# A minibinder against TsaB

The starting design is an 89-residue minibinder directed at bacterial TsaB, the dimerization subunit of the tRNA threonylcarbamoyltransferase complex. All structures and binding effects described here are computed, not measured.

Target sequence: MILTIRTDKPESEIGLFDSHTKVAYQSWYAHRQLAETIHHRISIILEDNNKTLGDISGIVVYKGPGSFTGLRIGMSVANALAYSMDVPIVAQSGADWTGKGIDALQNGQNENSITPEYGSAANITKPRK

Starting design: QRRFRIDVDTPRGRQFVRTNRRLFEEMLREAREKGQFDEELRSFSRLLIKYIFNPLLVAVGSEVIAAGISGDRELFEKLKERFEKLVKQ

Computed backbone of the complex, before any changes:
Amino acid sequence: MILTIRTDKPESEIGLFDSHTKVAYQSWYAHRQLAETIHHRISIILEDNNKTLGDISGIVVYKGPGSFTGLRIGMSVANALAYSMDVPIVAQSGADWTGKGIDALQNGQNENSITPEYGSAANITKPRK
Amino acid sequence: QRRFRIDVDTPRGRQFVRTNRRLFEEMLREAREKGQFDEELRSFSRLLIKYIFNPLLVAVGSEVIAAGISGDRELFEKLKERFEKLVKQ
């Protein structure tokens, strides 16, 4: 199973994919509570689908554009999950970010840990004034 | 488990530490630029860096910083207390 994570807005999203087939999806209002709630939400989505953390074989993260603080928190959480479960992680953007991420994982790509790109998330906060 | 450890003797562990330190430094830089960086947030950020090797503490610590950036003192104190409880395990 592939776990997908998107945290660019106050409403956060997770999904479970079997290859390119979305088998589960959950969103919740995580504003200011993302780290507190996301682990529980992942446990619920897995249990509801008769899965465990051990069934996760990779992680796809949305890397923006969006709320810089929310994206960085989501990336920090995703990096921690990938490390502790010893699974590959990739970050993608755009409307087809999940499909592109799954393709990357299937091609053996692993970023190991992710950060925002220069010109996407970090640079927009305070252009020159 | 009871203690999460990152193995800094491996390239993967070193990359995790480097990457997550950069994420926190960028969040703190943003807070300073917005005028939302106070002494309590600065003090906590120095504490969090000492535990950058623990993935669970990294995730919880990120939310402490976010609450500090938002100016929600009640949430900041609640989350910081949770962070400190986890450190003692």
């Amino acid at each position: 199973m592939i776990l997908t994570i998107r945290t660019d807005k106050p409403e956060s999203e997770i999904g479970l994919f079997d290859s390119h087939t979305k088998v589960a999806y959950q969103s919740w209002y995580a504003h200011r509570q993302l780290a507190e709630t996301i682990h529980h939400r992942i446990s619920i989505i897995l249990e509801d689908n008769n899965k465990t953390l051990g069934d996760i074989s990779g992680i796809v993260v949305y890397k923006g554009p969006g709320s810089f603080t929310g994206l960085r928190i989501g990336m920090s959480v995703a990096n921690a999950l990938a490390y502790s479960m010893d699974v590959p992680i990739v970050a993608q953007s755009g409307a087809d970010w999940t499909g592109k991420g799954i393709d990357a994982l299937q091609n053996g790509q692993n970023e190991n840990s992710i950060t925002p790109e220069y010109g996407s998330a970090a640079n927009i906060t305070k252009p020159r004034k | 488990q009871r203690r999460f450890r990152i193995d800094v003797d491996t390239p993967r562990g070193r990359q995790f530490v480097r990457t997550n330190r950069r994420l926190f430094e960028e969040m703190l830089r943003e807070a300073r630029e917005k005028g939302q960086f106070d002494e309590e947030l600065r003090s906590f950020s120095r504490l969090l860096i000492k535990y950058i090797f623990n993935p669970l503490l990294v995730a919880v610590g990120s939310e402490v910083i976010a609450a500090g950036i938002s100016g929600d003192r009640e949430l900041f104190e609640k989350l910081k207390e949770r962070f400190e409880k986890l450190v003692k395990q």

The binder lays helices 1 and 3 against a helical stretch of TsaB. From helix 1, F16 covers target N79, A80 and Y83, while L23, E26, M27 and E30 gather around target R72. Binder R12 pairs with target D86, and loop residues I6 and D7 meet target Y83. Helix 3 runs along target I73, S76, V77 and A80, and helix 4 reaches target R32.

Each variant is compared with the working design, the best one so far. Replacements are always in the binder.

## M27Y and E30S

In helix 1, M27 rests against target R72 and I73, and E30 forms a salt bridge with that arginine. With M27Y and E30S present, predicted binding appears diminished, and the starting design stays. No reliable pose emerges. Added bulk and a lost charge pair are both plausible causes, but their effects cannot be separated.

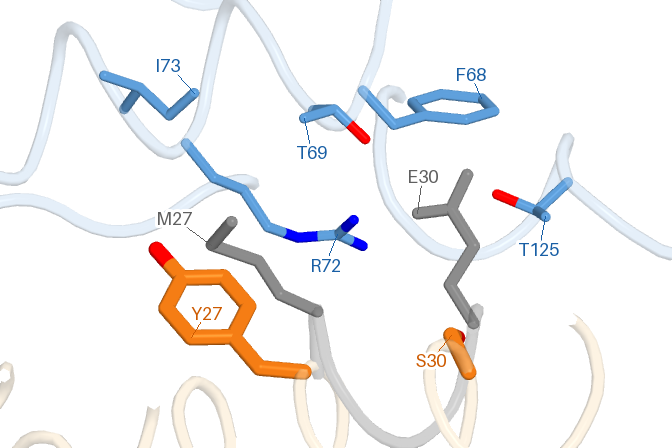
M27Y and E30S laid onto the earlier pose near target R72 and I73, with old side chains gray, new ones orange and target residues blue. Throughout, dashed lines are the polar contacts of just the one model drawn; the text counts only contacts that most of the models share.

## S62A

S62, in helix 3, hydrogen-bonds to target S76. The S62A variant is predicted to bind more strongly and becomes the working design. Alanine only grazes target I73 and S76. The serine's hydrogen bond may not repay the cost of stripping water from its hydroxyl.

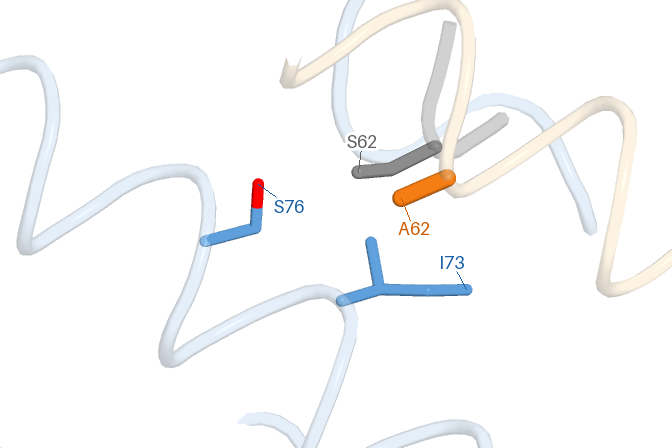
S62A beside target I73 and S76.

## I69F

I69, in helix 3, makes glancing contact with target T69. Variant I69F is predicted to be affinity-lowering and is set aside. Its placement is uncertain, though the rigid ring may be too large for this edge of the interface.

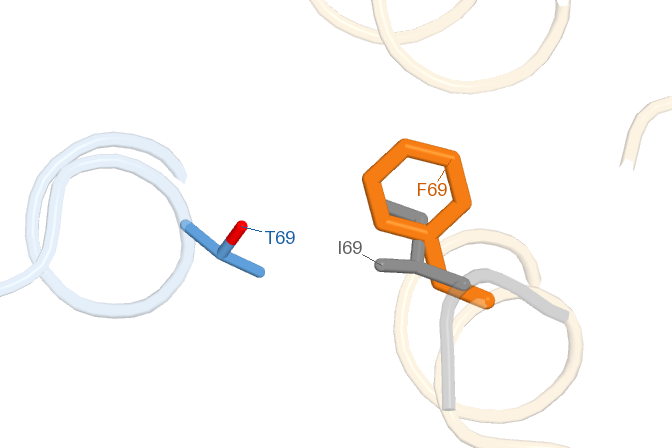
I69F near target T69.

## F16K

F16, in helix 1, lies across target N79, A80 and Y83. In the presence of F16K, modelled binding appears greatly diminished, so phenylalanine stays. The variant has no dependable pose. Lysine probably sacrifices broad aromatic packing while bringing a charge onto a largely nonpolar patch.

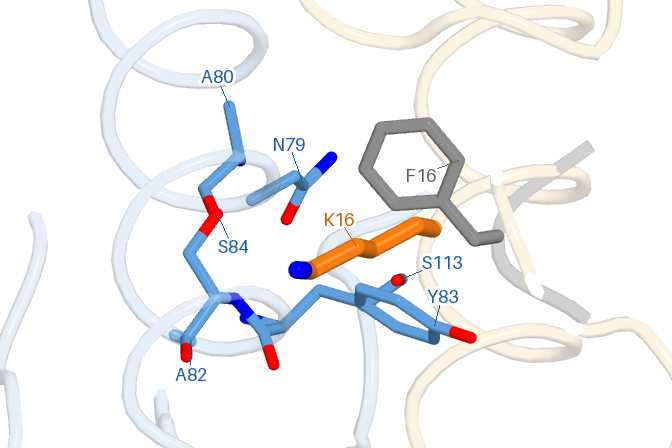
F16K laid onto the earlier pose beside target N79, A80 and Y83.

## R12E

In the working design, R12 of helix 1 pairs with target D86, leans on Y83 and N112, and hydrogen-bonds to the backbone of A82, V87 and N112. The R12E variant is expected to bind less strongly and is dropped. No pose can be trusted, but glutamate cannot donate those hydrogen bonds and would likely repel target D86.

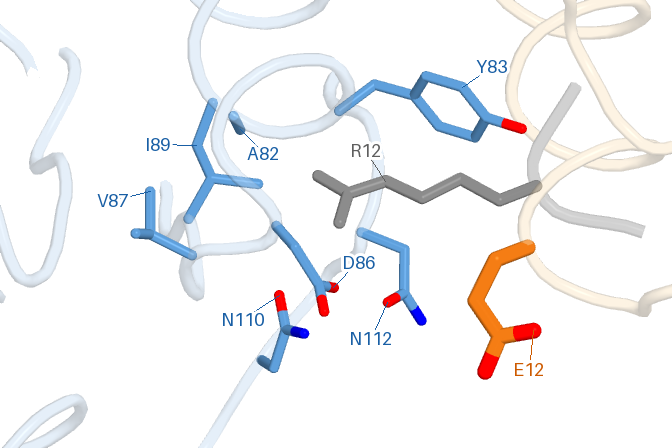
R12E among target A82, Y83, D86, V87 and N112.

## L23M and M27F

In helix 1, L23 sits against target R72, M75, S76 and P116, while M27 contacts R72. The L23M and M27F variant is computed to be sharply affinity-lowering, and neither replacement is kept. Its binding geometry is unresolved. Loss of leucine's compact shape, crowding by the ring, or both could be responsible.

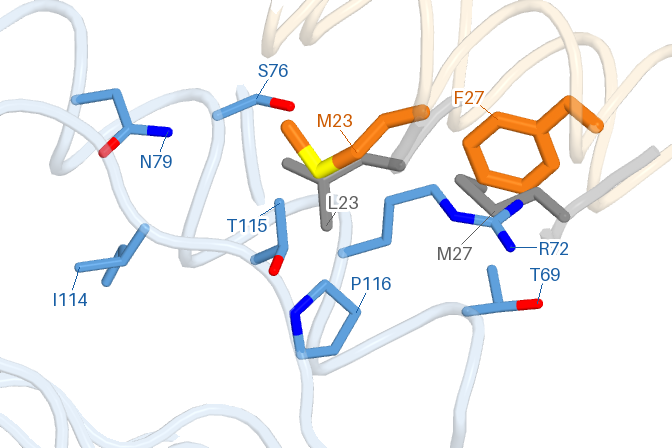
L23M and M27F near target T69, R72, S76 and P116.

## R3K and M27V

R3, in the N-terminal loop, brushes target S84, and M27 lies against target R72. With R3K and M27V present, predicted binding appears greatly enhanced, and both enter the working design.

K3 has no lasting target contact, whereas V27 fits against target T69 as well as R72. Nearby, binder F24 takes over from L23 on target S76, and binder Q15 moves from target N112 to S113. A short, branched valine may let helix 1 seat better, although no variant isolates it from R3K.

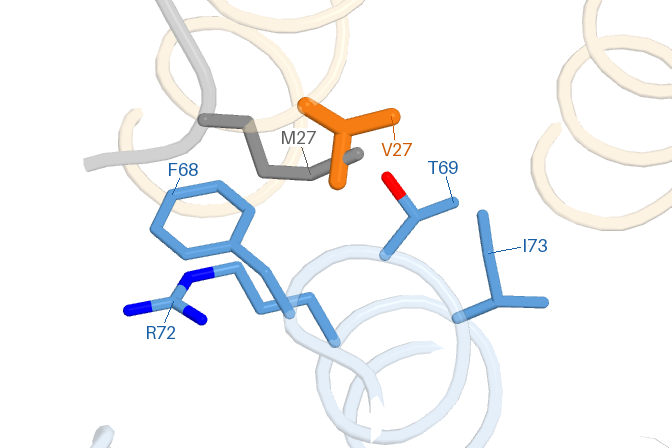
M27V beside target T69 and R72.

## L23F

L23 now contacts target R72, M75 and P116. The L23F variant is predicted to bind less strongly than the working design, which keeps leucine. Phenylalanine retains these partners and adds target T115, so the contacts alone do not explain the decline. The ring may fit the space less comfortably.

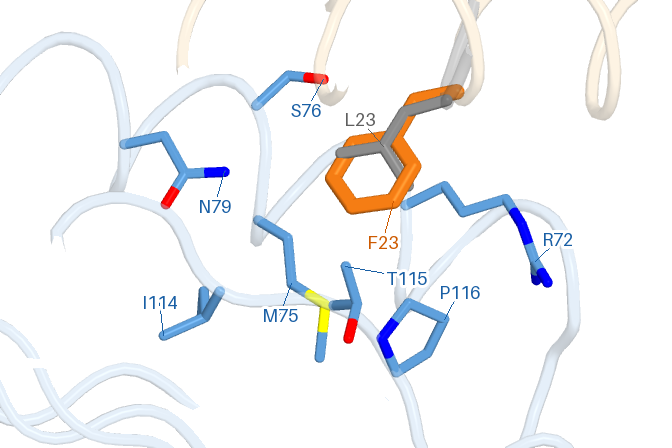
L23F among target R72, M75, T115 and P116.

## S70A

S70, in helix 3, lightly touches target H31. Variant S70A is predicted to be roughly affinity-preserving and is not adopted. Alanine makes no persistent target contact, suggesting that the hydroxyl contributes little.

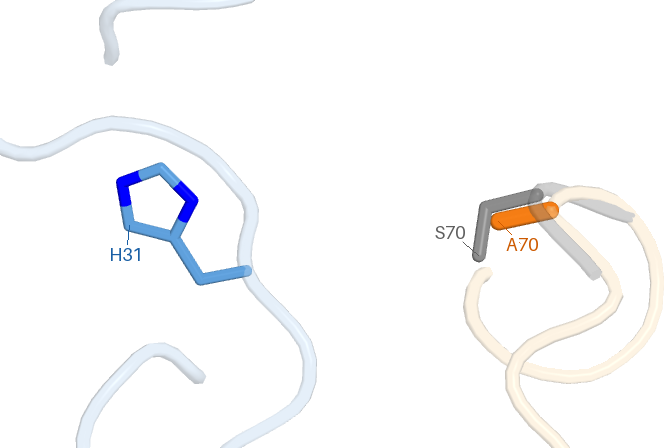
S70A near target H31.

## R12N and E63V

R12 holds target D86 and the backbone of A82 and V87. E63, in helix 3, contacts target Q33 to A35 in the starting design, but now lies against T37, I38 and V77 and hydrogen-bonds to H39 and the backbone of I38 and H39. With R12N and E63V, computed binding appears greatly diminished, and both are discarded.

N12 still touches target Y83 and N112 but loses the salt bridge and backbone bonds. V63 merely rests on target A35 and E36, and helix 4 loses contact with target L34, T37 and H39. Two polar anchors vanish together, and either loss could dominate.

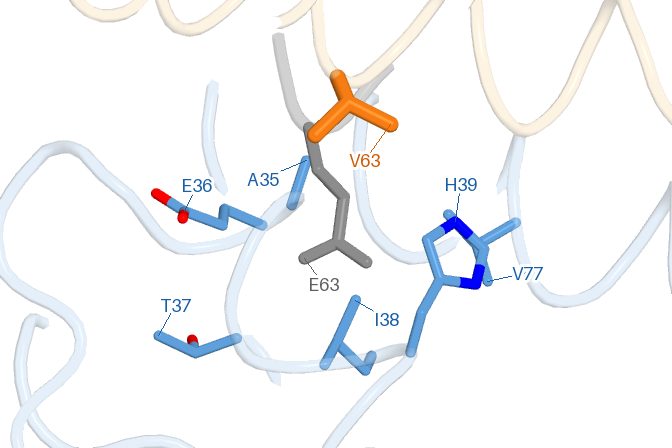
E63V near target A35, E36, I38 and H39.

## A66L

A66, in helix 3, sits on target I73. The A66L variant is expected to bind about as strongly as the working design, so alanine remains. Leucine meets the same isoleucine, apparently finding room but no new partner.

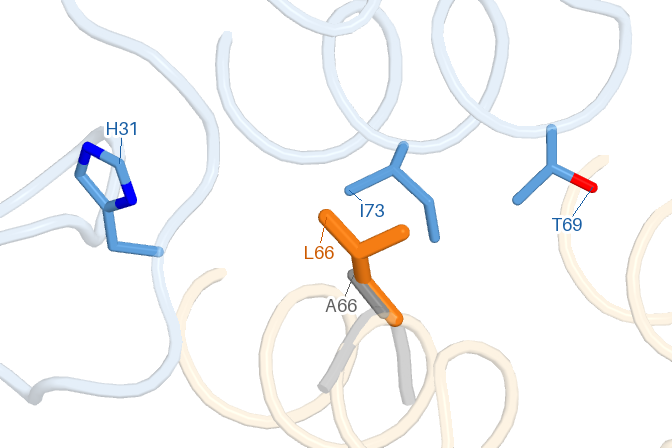
A66L beside target I73, with H31 and T69.

## E26G

E26, in helix 1, rests on target F68 and forms a salt bridge with R72. Variant E26G is modelled as affinity-lowering and is not kept. Glycine scarcely reaches F68 and cannot pair with R72. Binder L23 regains target S76, while R12 loses its bond to target V87. The missing side chain and glycine's tendency to loosen helices probably both contribute.

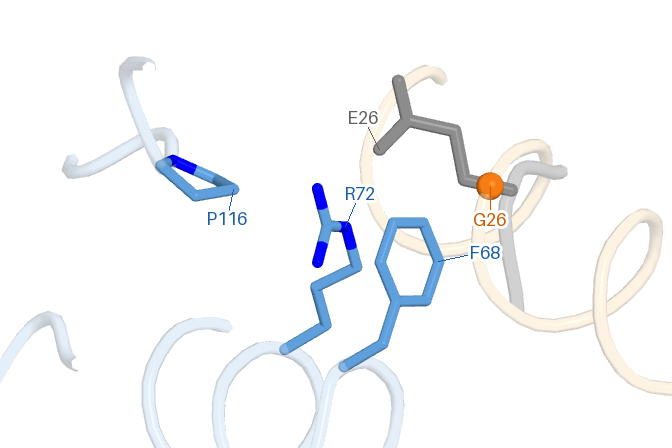
E26G near target F68 and R72.

## I6V

I6, in the N-terminal loop, leans on target Y83. In the presence of I6V, predicted binding appears enhanced, and valine joins the working design. V6 keeps the tyrosine contact, and binder Q15 gains a hydrogen bond to target N112. The smaller side chain may let this end settle better, though the link is indirect.

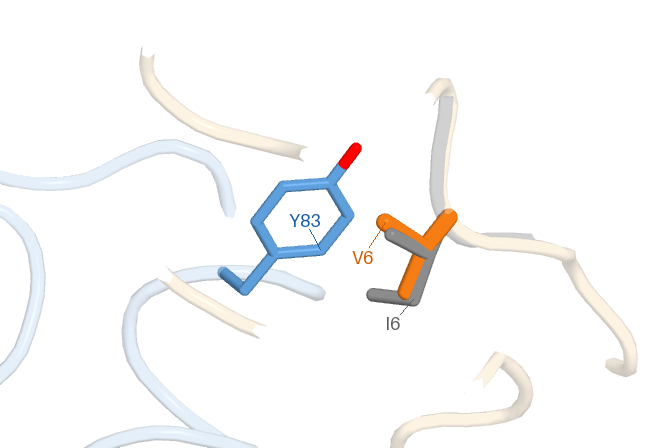
I6V against target Y83.

## F24S

F24, in helix 1, covers target S76. The F24S variant is predicted to bind far less strongly and is rejected. No convincing pose is found. Serine removes a large nonpolar surface that may support the binder's own helices as well as the interface.

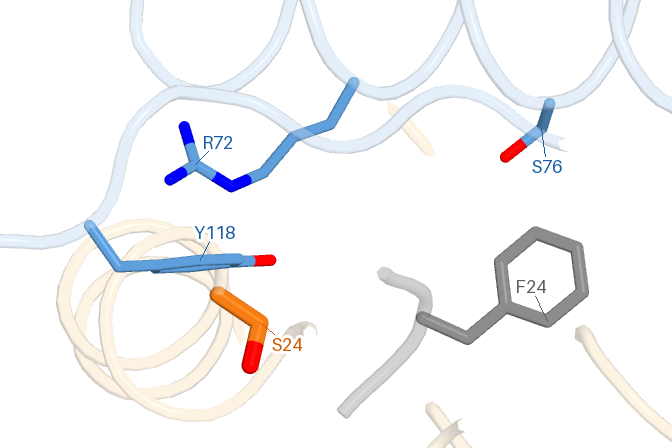
F24S laid onto the earlier pose near target R72 and S76.

## V58F and E63N

In helix 3, V58 skims target S76, and E63 hydrogen-bonds to target H39 and the I38 backbone. The V58F and E63N variant is computed to be strongly affinity-lowering, leaving the working design unchanged.

F58 still hardly engages S76, while N63 bonds instead to the backbone of target R32, Q33 and L34. Other contacts form in that region, but binder N20, F24 and V27 release target N79, S76 and T69, respectively. The trade appears unfavorable, though neither replacement can be blamed alone.

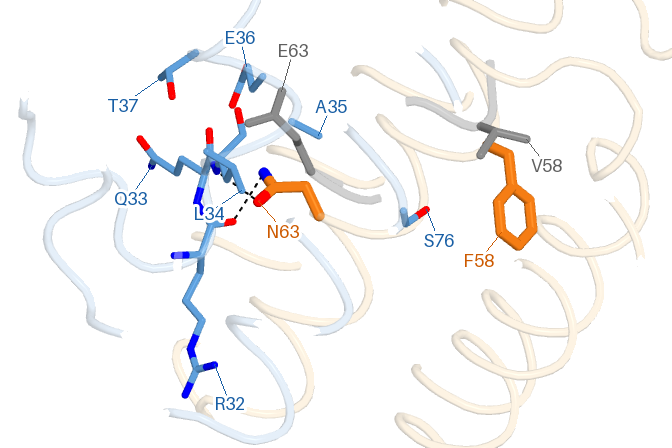
V58F and E63N with target R32, Q33, L34 and S76.

## R82Q

R82, in helix 4, has only marginal contact with target T37. With R82Q present, modelled binding appears essentially unaffected, and arginine is retained. Glutamine just reaches target H39, consistent with a peripheral position where charge matters little.

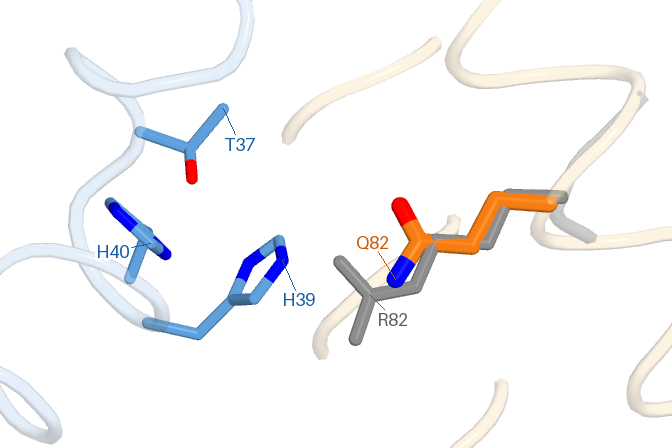
R82Q near target T37 and H39.

## D7P and D72F

Both positions lie in loops: D7 hydrogen-bonds through its backbone to target Y83, and D72 now only grazes target R32. The D7P and D72F variant is expected to bind far less strongly and is not carried forward.

P7 preserves the backbone bond and F72 meets target H39, but the pose shifts. Despite new contacts elsewhere, binder Q15 loses its bond to target S113, T19 leaves target T115, and F24 leaves target S76. Either a stiffened loop or the new ring may unseat helix 1.

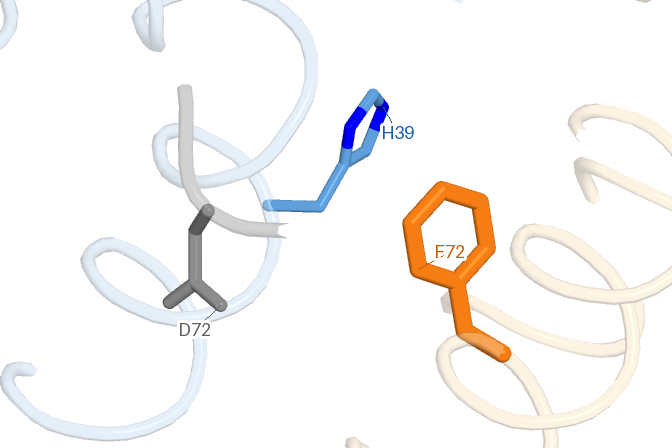
D72F beside target H39, with the old binder laid onto the new pose.

## D7E and G13V

D7 makes its backbone bond to target Y83, which G13 of helix 1 only brushes. The D7E and G13V variant is predicted to be severely affinity-lowering and is set aside.

E7 has no stable contact, V13 gains little, and V6 leaves the tyrosine. Binder R12 exchanges its bonds to the target A82 and V87 backbone for bonding to that of Y83. Valine may crowd a space that glycine leaves open, or glutamate may reshape the loop.

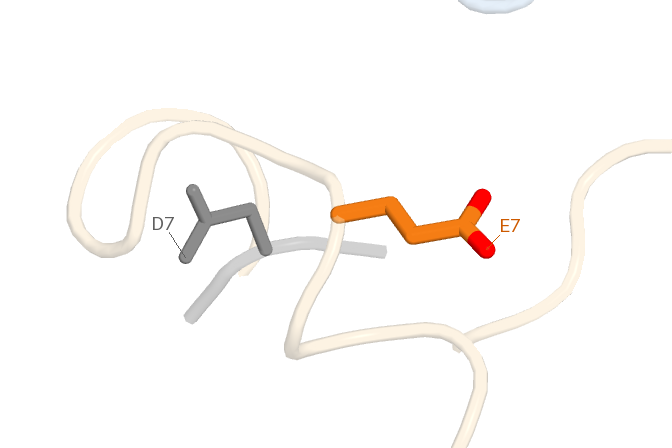
D7E, with the old binder laid onto the new pose and no target residue close enough to draw.

## V27L

V27, in helix 1, nestles against target T69 and R72. In the presence of V27L, predicted binding appears greatly diminished, so valine stays. Leucine touches the same residues, but the binder moves. Although some contacts form, R12 loses its bond to target A82, N20 its bond to target N79, and Q15 its packing against target S113. One extra carbon and a more distant branch point seem enough to displace the helix.

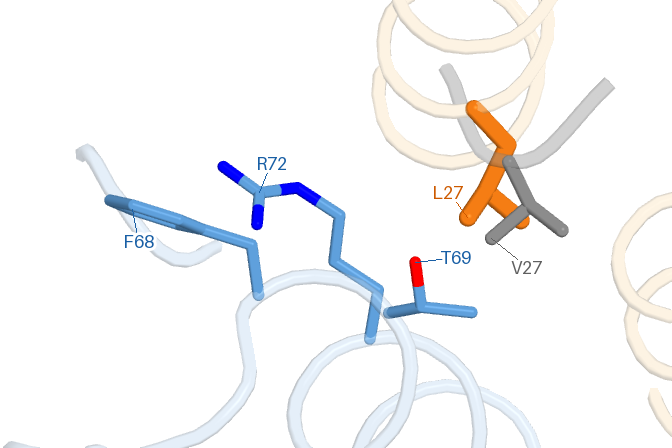
V27L beside target F68, T69 and R72.

## The final design

The best design carries R3K, I6V, M27V and S62A. It is predicted to bind far more strongly than the starting design, with a confidently modelled interface.

Final sequence: QRKFRVDVDTPRGRQFVRTNRRLFEEVLREAREKGQFDEELRSFSRLLIKYIFNPLLVAVGAEVIAAGISGDRELFEKLKERFEKLVKQ

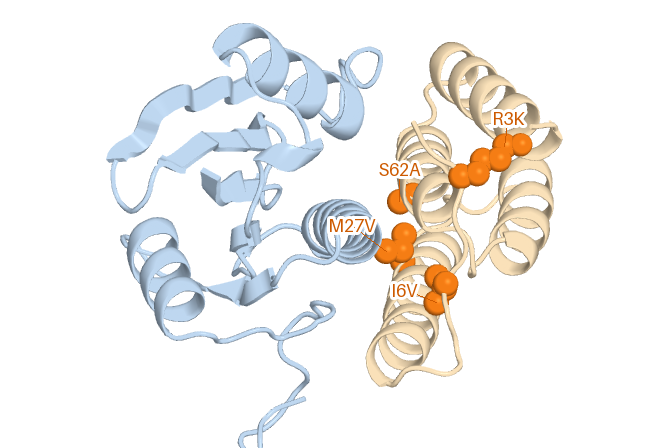
The final complex, with TsaB pale blue, the binder pale orange and side chains that differ from the start as orange spheres.

## What TsaB wants from a binder

The predictions favor a closely seated helix 1 with a nonpolar center and charged flanks. The center uses F16 on target N79, A80 and Y83, L23 on target R72, M75 and P116, and F24 on target S76. On one flank, R12 engages target D86 and nearby backbone; on the other, E26 pairs with target R72. Helix 3 appears to add a polar anchor through E63 at target I38 and H39, although that position is changed only alongside others.

Small nonpolar side chains are favored at three positions: valine at 6 against target Y83, valine at 27 against target T69 and R72, and alanine at 62 against target I73. Positions 66, 70 and 82 tolerate the replacements tried without predicted gain.

The predictions argue against stripping the charged anchors, making positions 16 or 24 polar, or adding bulk at 23, 27 or 69. On this surface, a larger side chain can keep all its partners and still weaken predicted binding.